# Redesigning a three-helix minibinder against a DUF6968 domain-containing protein from Nocardia

Target sequence (it may be one domain of the protein): MTEPLIDFKRDVGPFGDPVATRELTSEVHGGPVIVAVGKPRPHPSLERTWFCPWRIEGIEDQPISGSPGVGIDGWQALDAAMEIAGAALQGSGHPVNFHGGPPGIRGMSSD

Starting binder, 74 residues: SEEDEALIELFLDQFEIIEKALKRKKKKGKKGDLDAVKDAFSSIFDNFYSLLEDEEAKEELKEIFDEIEEELFN

The predicted pose of the binder on its target:
Amino acid sequence: MTEPLIDFKRDVGPFGDPVATRELTSEVHGGPVIVAVGKPRPHPSLERTWFCPWRIEGIEDQPISGSPGVGIDGWQALDAAMEIAGAALQGSGHPVNFHGGPPGIRGMSSD
Amino acid sequence: SEEDEALIELFLDQFEIIEKALKRKKKKGKKGDLDAVKDAFSSIFDNFYSLLEDEEAKEELKEIFDEIEEELFN
């Protein structure tokens, strides 16, 4: 298998244990929808770049994931990951609530 | 540089996520939510812009950002 010189998705490794989660309630099936971010860490191939993985469980049979948050340090990468995960949840169109109220989606609306 | 090019590709991947959220908010018809999407897009751009080293790469990302912003809000 021929691989690219830099592969952000493959080079970051597994999600691991989440460092933070938000459990939402699906208004479709009534069960949990879990938004999680993993441990921010330096990117193995990119100098000066930190990444932070994210995932969403409870909408599809497999977790939804995508390009990680990135930043100059772990703080910025984590912040970006929460923003991107919120955007992904918004884009999914899956209605959720947080204890019966607004989901509190970061980065896609003013809190 | 090769790293800067990879970062630009990652920016485009993240833009696709934002674009889907924008289409969702436009379907709901809420004007105020469009500003929130624009703010999120600008914040992501700032992160990537600060990570780039080459001035040519910074200019390329800025051109991409300007084109997308014009399409999103025009």

Every structure and every outcome below was computed; nothing was measured, so whether any of these designs binds is unknown.

In the starting model, helix 1 of the binder lay across a mostly greasy patch of the target: Ile6 and Phe8 near the N-terminus, Leu46 in a loop, Val70 in a strand, and Ile84, Ala87 and Ala88 on a helix. Helix 2 of the binder covered Gln76 on that helix and the strand around Val70 and Gly71. The rim was more polar, with the target's Arg48 at one end and Gln90 to Gly93 at the other.

Each candidate was built on the best design so far, called the template.

## 1. Glutamate 2 to aspartate, glutamine 14 to glutamate, glutamate 53 to leucine

In the template, binder Glu2 sat loosely near target Leu5 and Ile6. Gln14 hydrogen-bonded to the backbone of target Pro68 and packed on Ile84, while Glu53 formed a salt bridge with target Arg48. The trio was predicted to be harmless, with no clear change, and the template stayed. Asp2 only brushed target Pro4, Glu14 moved to Ser67, and Leu53 still lay on Arg48 without the salt bridge. The lost polar contacts would suggest a penalty, but none showed clearly.

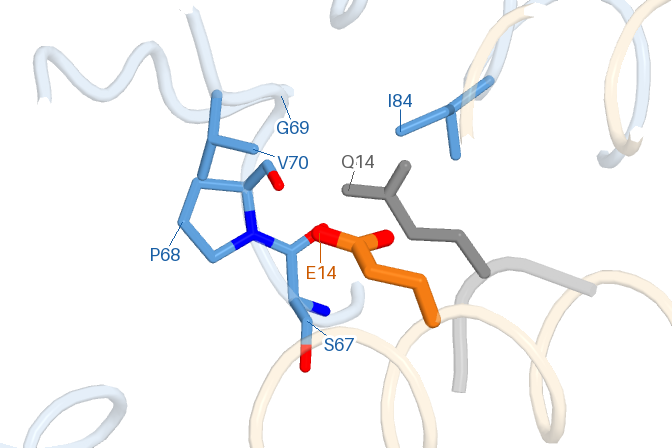
Close-up of glutamine 14 to glutamate, with the old side chain in gray, the new one in orange and target residues, including Pro68 and Ile84, in blue. These views use one predicted model apiece and draw its polar contacts as dashes; the description keeps to bonds found in a majority of the models.

## 2. Leucine 10 to tyrosine

Leu10, midway along helix 1, packed on target Phe8, Ser67 and Val70. This single replacement scored neither clearly above nor below the template, which was kept. Tyr10 held on to Phe8 and Val70, swapped Ser67 for Pro68, and gained a hydrogen bond to target His43. Tyrosine is both aromatic and polar, so it probably suits this mixed surface about as well as leucine.

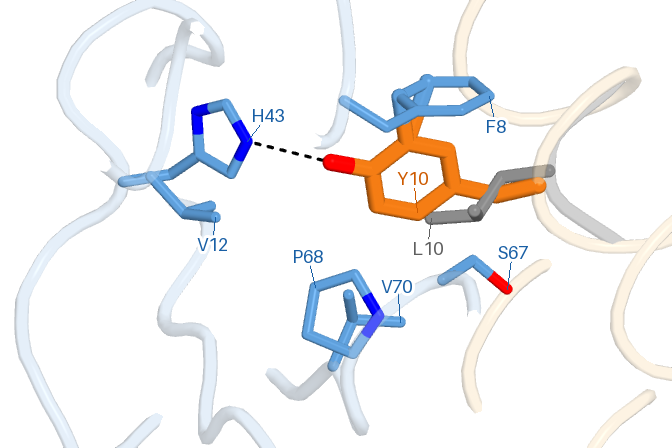
Close-up of leucine 10 to tyrosine, with target residues including Phe8, His43, Pro68 and Val70.

## 3. Leucine 7 to threonine, isoleucine 17 to methionine, glutamate 53 to glutamine

Leu7 packed on target Leu46, Ile17 on Ile84, Ala87 and Ala88, and Glu53 paired with Arg48. Predicted affinity decreased, and the template stayed. The model gave no trustworthy placement for this candidate, so its new contacts can't be read. Two greasy contacts and a charge pair were all disturbed at once, and the loss can't be assigned to any one of them.

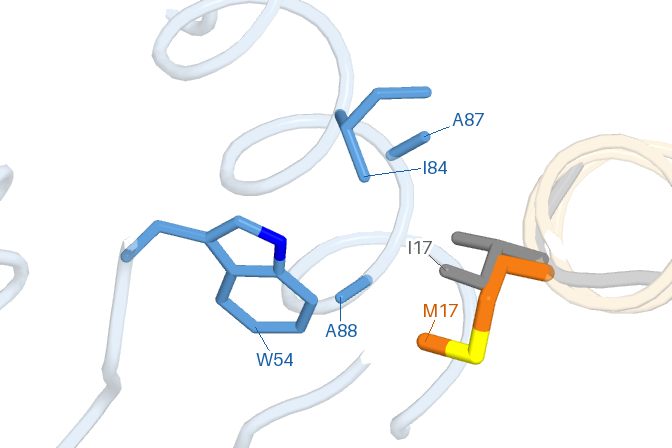
Close-up of isoleucine 17 to methionine, the variant laid onto the earlier design's pose, with target Trp54, Ile84, Ala87 and Ala88.

## 4. Glutamate 2 to phenylalanine, alanine 6 to lysine

Glu2 was only loosely near target Leu5 and Ile6, whereas Ala6 packed on Ile6 and Phe8. The outcome was a tie within the doubt of the prediction, so neither replacement was carried forward. Phe2 found no lasting partner on the target. Lys6 kept Phe8 but not Ile6, and binder Arg24 picked up a hydrogen bond to the backbone of target Ser92. Exposed aromatic surface at position 2 apparently had little to rest on.

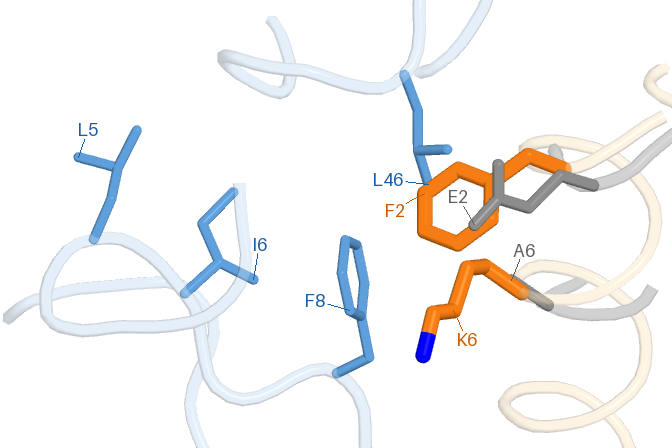
Close-up of alanine 6 to lysine and glutamate 2 to phenylalanine, with target Leu5, Ile6, Phe8 and Leu46.

## 5. Leucine 10 to tyrosine, alanine 40 to valine, serine 43 to lysine

Tyrosine returned at position 10, where Leu10 touched target Phe8, Ser67 and Val70. Ala40 and Ser43, both on helix 2, each came only loosely near target Glu83. The modelled interaction got stronger, and all three replacements entered the template. Tyr10 now packed on Phe8, Ser67, Pro68 and Val70, Val40 packed on Glu83, and Lys43 formed salt bridges with target Asp79 and Glu83, despite sitting near the like-charged Arg106. Opposite charge is a plausible contributor, though the trio was never separated here.

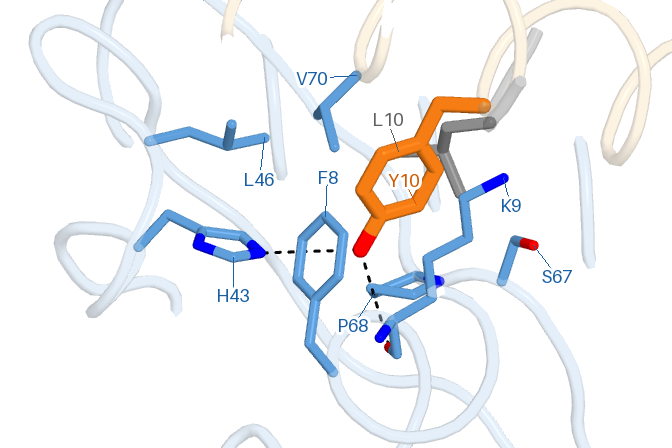
Close-up of leucine 10 to tyrosine, with target residues including Phe8, His43, Pro68 and Val70.

## 6. Tyrosine 10 to asparagine, leucine 52 to glycine

Tyr10 had the four packing contacts just described; Leu52 merely skirted target Arg48. This candidate scored below the template, which stayed in place. Asn10 kept Phe8 and hydrogen-bonded to Ser67, but lost Pro68 and Val70, and binder Leu7 came away from target Leu46. Asparagine is smaller and not aromatic, which probably cost packing, although the glycine may share the blame.

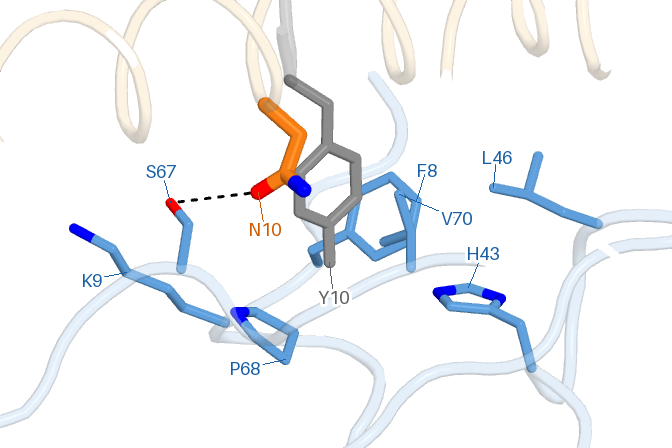
Close-up of tyrosine 10 to asparagine, with target residues including Phe8, Ser67, Pro68 and Val70.

## 7. Isoleucine 18 to tryptophan, arginine 24 to aspartate

Ile18 packed on target Ile84, and Arg24 on Gly93. Together the replacements were predicted to be harmful and were dropped. The modelled placement was too uncertain to describe any new contacts. One replacement adds a lot of bulk and the other reverses a charge; either could be to blame.

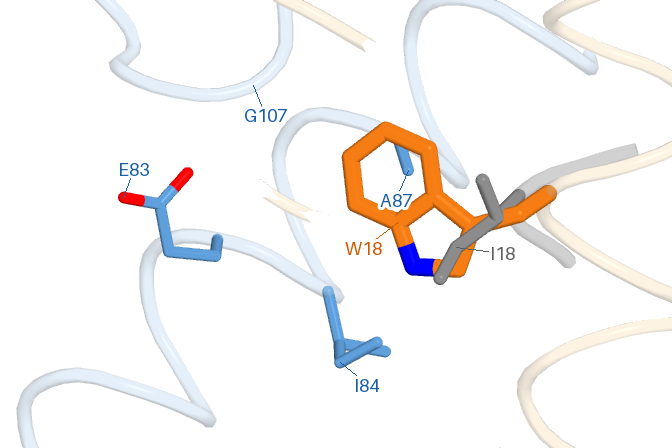
Close-up of isoleucine 18 to tryptophan, the variant laid onto the earlier design's pose, with target Glu83, Ile84, Ala87 and Gly107.

## 8. Alanine 6 to isoleucine, isoleucine 44 to glutamine

Ala6 now packed on target Phe8, and Ile44, on helix 2, on Ala80 and Ile84. The result was a predicted gain, and both replacements joined the template. Ile6 packed on target Leu46 instead of Phe8, while Gln44 kept both of its neighbors. Binder Asp13 also gained hydrogen bonds to Ser67, as Gln14 let go of that residue. A larger greasy side chain facing Leu46 makes chemical sense, but the pair was not tested apart.

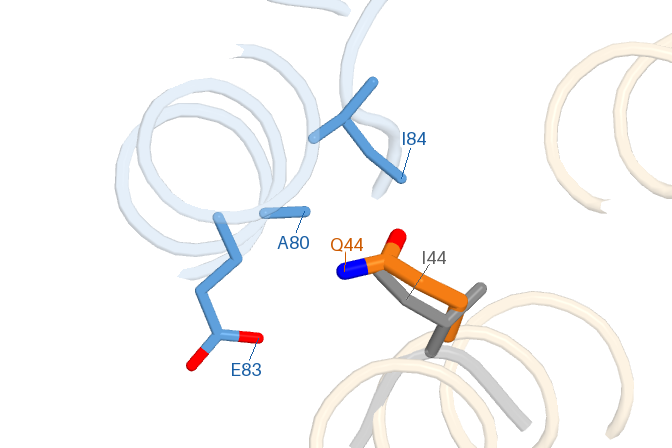
Close-up of isoleucine 44 to glutamine, with target Ala80, Glu83 and Ile84.

## 9. Leucine 7 to phenylalanine, leucine 51 to tyrosine

Leu7 packed on target Leu46. Leu51, near the end of helix 2, packed on Thr49, Val70, Gly71 and Ile72, and its backbone hydrogen-bonded to Arg48. Predicted affinity fell, and the template was retained. Phe7 reached Leu46 and Thr49. Tyr51 gained hydrogen bonds to Thr49 and to the backbone of Glu47, but gave up Val70 and Gly71. New polar contacts probably did not repay the lost greasy ones, though the two replacements can't be separated.

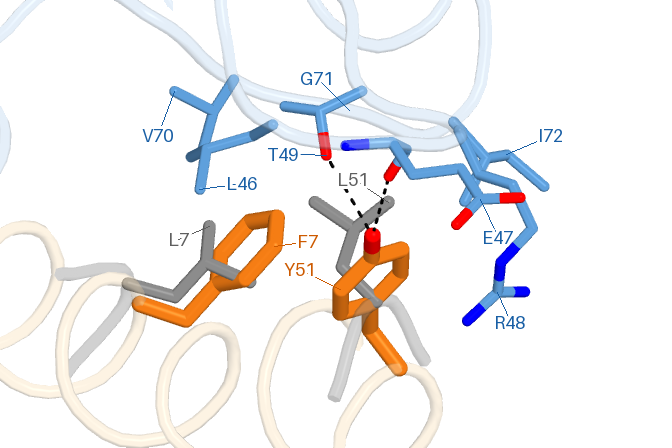
Close-up of leucine 51 to tyrosine and leucine 7 to phenylalanine, with target residues including Leu46, Thr49, Val70 and Ile72.

## 10. Arginine 24 to lysine

Arg24, toward the end of helix 1, packed on target Gly91 and Gly93 and hydrogen-bonded to the backbone of Gly91. The swap made no clear difference to the prediction, and the template was unchanged. Lys24 kept the packing but not the hydrogen bond. The retained positive charge and similar length may explain why so little moved.

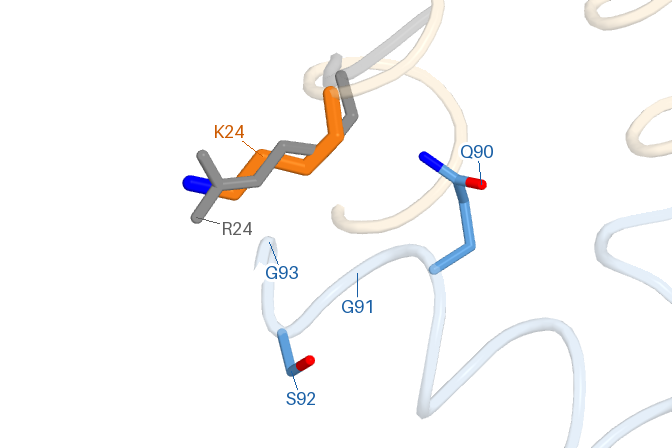
Close-up of arginine 24 to lysine, with target Gln90, Gly91, Ser92 and Gly93.

## 11. Arginine 24 to lysine, glycine 32 to lysine

The same Arg24 replacement was joined by one at Gly32, at the start of helix 2, which had no steady contact with the target. Again the candidate was level with the template, and neither replacement was kept. Lys24 behaved as before, and Lys32 formed a salt bridge with target Asp111. That pairing suits opposite charges, yet it brought no clear predicted benefit.

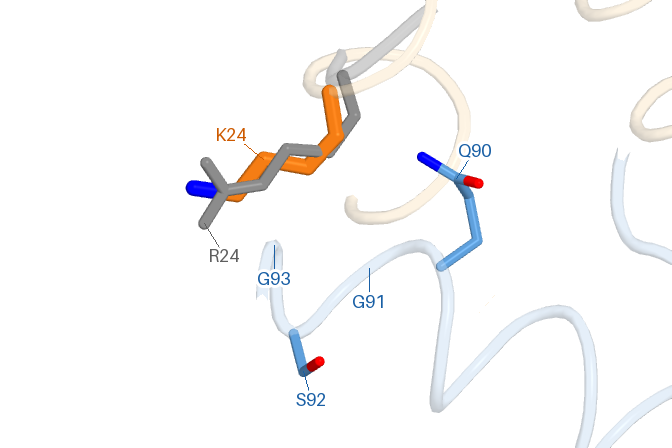
Close-up of arginine 24 to lysine, with target Gln90, Gly91, Ser92 and Gly93.

## 12. Isoleucine 17 to serine

Ile17, in the middle of helix 1, now packed on target Trp54, Ala87 and Ala88. Changing it alone gave a predicted loss, and the template stayed. Ser17 was left just near Gly66 and Ser67, and nearby contacts from Tyr10 to Pro68 and from Asp13 to Ser67 also disappeared. A small polar side chain probably can't fill the greasy space that isoleucine occupied.

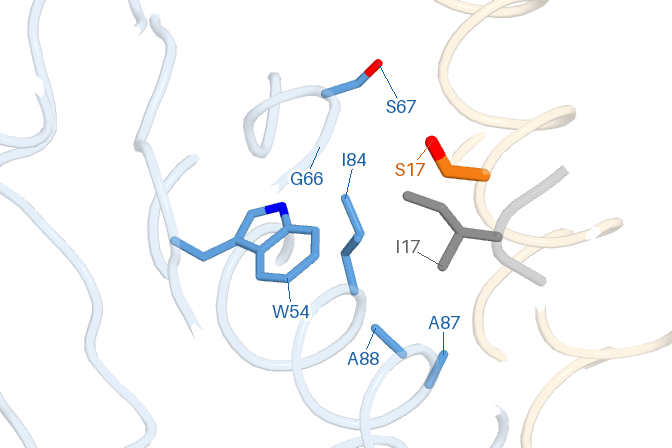
Close-up of isoleucine 17 to serine, with target residues including Trp54, Ile84, Ala87 and Ala88.

## 13. Glutamate 9 to glutamine, glutamate 71 to lysine

Glu9 packed on target Ile6, while Glu71, on helix 3, was away from the target. These replacements were predicted to be harmless but no improvement, so the template stood. Gln9 shifted to target Leu5, Lys71 still touched nothing, and Tyr10 lost Pro68. Position 71 lies outside the modelled interface, which fits its lack of visible effect.

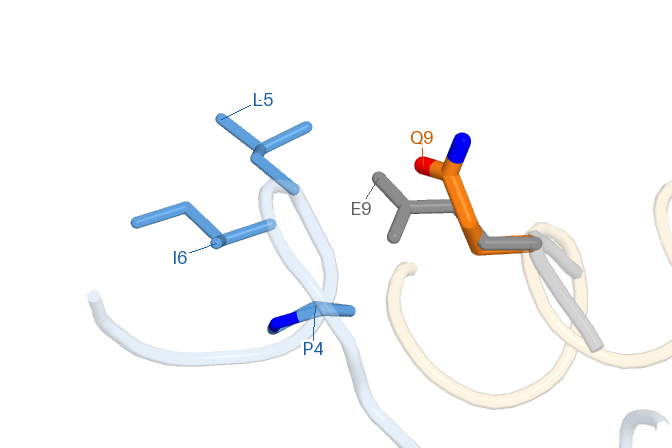
Close-up of glutamate 9 to glutamine, with target Pro4, Leu5 and Ile6.

## 14. Glutamate 9 to glutamine, arginine 24 to lysine, glycine 32 to lysine

Three replacements already seen were combined: Glu9 had packed on target Ile6, Arg24 on Gly91 and Gly93, and Gly32 on nothing. The prediction could not separate this candidate from the template, which was retained. Gln9 had no steady contact, Lys24 kept its packing, and Lys32 was only loosely near Ser110 and Asp111. Tyr10 gained a hydrogen bond to target Asp11. The salt bridge from Lys32 did not reappear, so it looks like a weak, changeable contact.

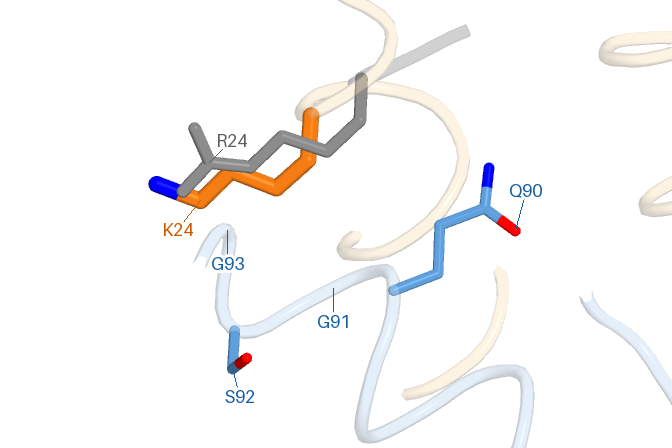
Close-up of arginine 24 to lysine, with target Gln90, Gly91, Ser92 and Gly93.

## 15. Lysine 20 to proline

Lys20, on helix 1, packed on target Gly91. Proline is usually a risky choice within a helix. Here it brought a large predicted gain and became part of the template. Pro20 still packed on Gly91. Elsewhere, Ile17 reached Gly66, Lys25 hydrogen-bonded to the backbone of Gly107 and Asp33 packed on Gly107, while Asp13 lost Ser67. These shifts don't fully explain so large a change.

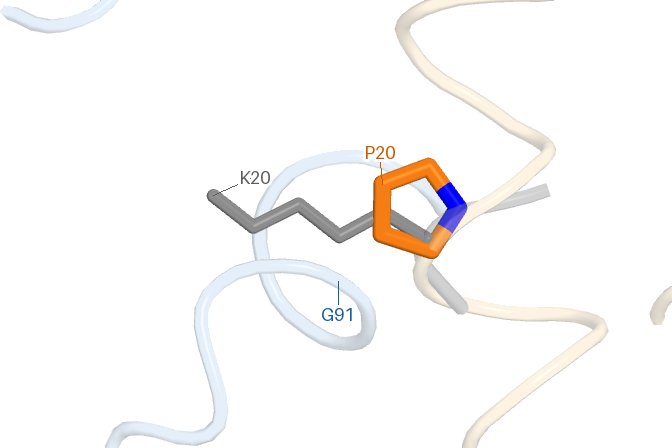
Close-up of lysine 20 to proline, with target Gly91.

## 16. Glycine 32 to lysine, phenylalanine 48 to isoleucine

Gly32 had no steady target contact, and Phe48, on helix 2, packed on target Val70. The pair scored above the template and replaced it. Ile48 still packed on Val70, and Lys32 came only loosely near Ser109. Glu9 regained Ile6, but Tyr10 and Leu51 each lost a contact. Isoleucine is a reasonable greasy partner for valine, yet the contacts don't show why it should beat phenylalanine.

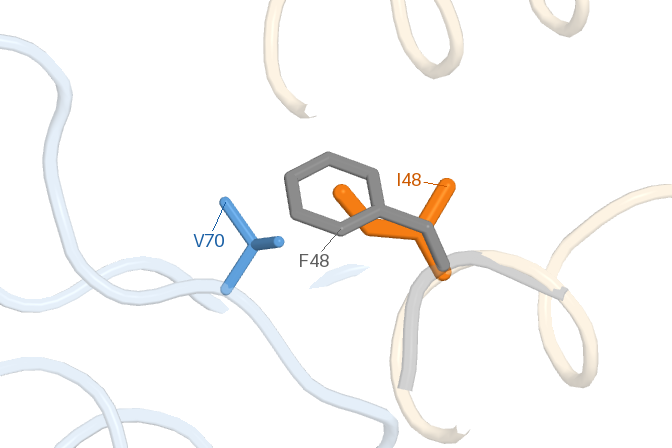
Close-up of phenylalanine 48 to isoleucine, with target Val70.

## 17. Isoleucine 17 to serine, serine 50 to glutamine, glutamate 69 to isoleucine

Ile17 packed on target Trp54, Gly66, Ser67, Ile84 and Ala88; Ser50 and Glu69 touched nothing on the target. The modelled interaction became much weaker, and the template held. Ser17 had no steady contact, Gln50 hydrogen-bonded to target Gln76, and Ile69 remained off the interface. Binder Glu2 and Ile6 also lost target Lys9. The missing greasy side chain at 17 is a likely contributor, given its loss when changed alone, but the others may have added to it.

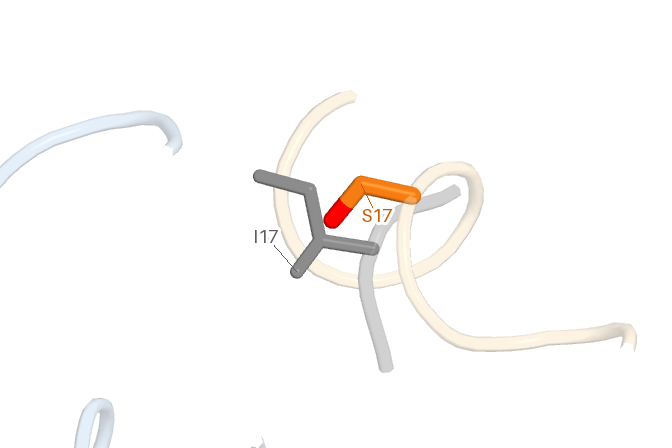
Close-up of isoleucine 17 to serine, the old binder laid onto the new pose, with no target residue close enough to be drawn.

## 18. Tyrosine 10 to tryptophan, isoleucine 17 to valine, lysine 30 to methionine

Tyr10 now packed on target Arg10, His43, Leu46 and Pro68, with hydrogen bonds to His43 and the backbone of Arg10. Ile17 had the contacts listed in the previous candidate. Lys30, in the loop after helix 1, formed a salt bridge with Asp111 and a hydrogen bond to the backbone of Ser110. A large predicted loss followed, and nothing was carried forward. Trp10 packed widely, on Lys9, His43, Phe51, Pro68 and Val70, but without the hydrogen bonds. Val17 kept only Trp54, and Met30 touched nothing steadily, though Lys32 took up a salt bridge with Asp111. Lost polar and greasy contacts probably both mattered, in unknown shares.

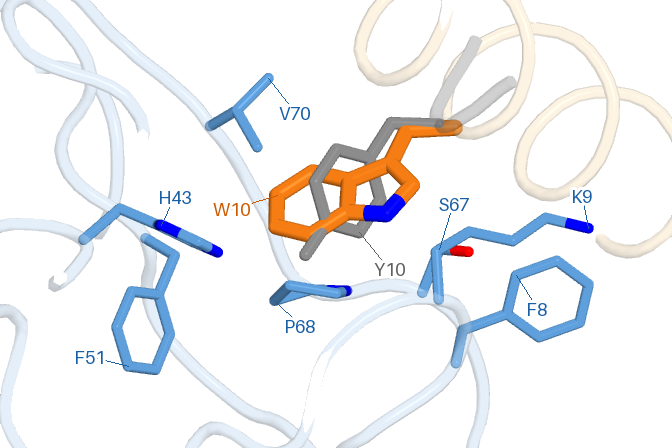
Close-up of tyrosine 10 to tryptophan, with target residues including Lys9, His43, Phe51, Pro68 and Val70.

## 19. Glutamine 14 to glutamate

Gln14 hydrogen-bonded to the backbone of target Pro68 and packed on Ile84. Made alone this time, the replacement was predicted to be harmful, and the template remained. Glu14 kept Ile84 but lost the hydrogen bond; contacts from Glu2, Ile6 and Glu9 to the target's N-terminal region thinned as well. The two side chains are nearly the same size, so the added negative charge is the likelier problem.

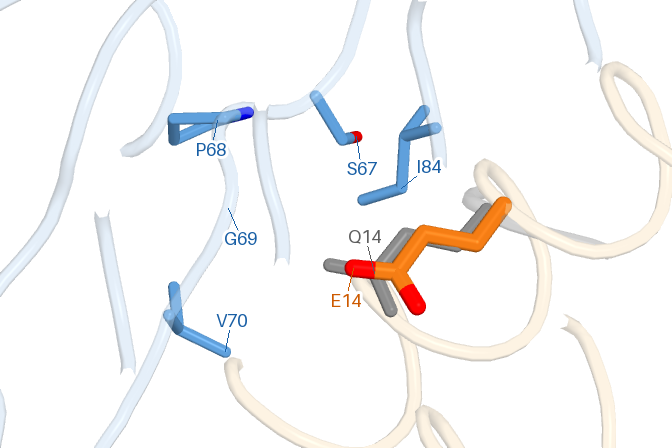
Close-up of glutamine 14 to glutamate, with target residues including Ser67, Pro68 and Ile84.

## The best design

The overall best was the template set by candidate 16, predicted to be far better than the start. It carries Ile6, Tyr10, Pro20, Lys32, Val40, Lys43, Gln44 and Ile48.

Final sequence: SEEDEILIEYFLDQFEIIEPALKRKKKKGKKKDLDAVKDVFSKQFDNIYSLLEDEEAKEELKEIFDEIEEELFN

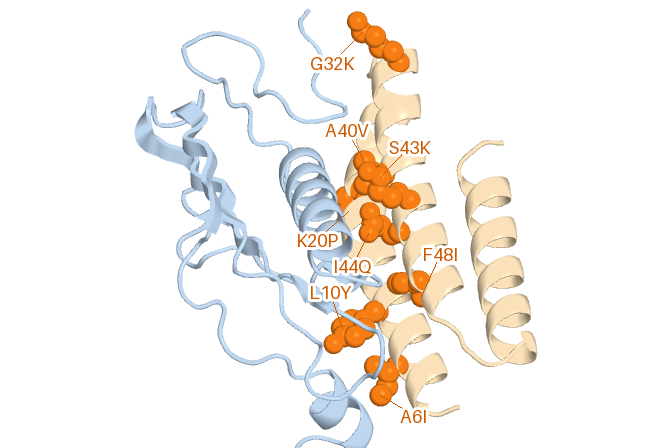
The whole final complex, with the target in pale blue, the binder in pale orange and the side chains that differ from the start as orange spheres.

## What this target wants from a binder

The predictions favor a greasy stripe along helix 1. Position 17 is the clearest case: isoleucine fits between target Trp54 and Ile84, serine alone lost, and methionine and valine appeared only in losing combinations. Leucine at 7 and isoleucine at 6 suit Leu46, though neither was tested alone. On helix 2, leucine at 51 and isoleucine at 48 cover the strand around Val70 and Gly71.

Position 10 favors tyrosine, which can pack and hydrogen-bond near His43 and Pro68. It was no clear gain by itself, and asparagine and tryptophan both lost in company. Position 14 favors a neutral, polar glutamine beside the Pro68 backbone. Glutamate lost there when tested alone, although it passed without clear harm in an earlier trio.

Charge should follow the rim. Lysine at 43 faces the target's Asp79 and Glu83, and lysine at 30 faces Asp111. Position 24 tolerates arginine or lysine, while aspartate there was part of a losing pair. Glutamate at 53 pairs with Arg48, but the evidence that it is needed is mixed. Proline at 20 gave the largest single-replacement gain, for reasons the contacts leave open, so it is better treated as specific to this design than as a general rule.

The main things to avoid are small polar side chains at 17, negative charge at 14, and trading leucine 51's greasy packing for polar contacts, with the last of these less certain because two residues changed together.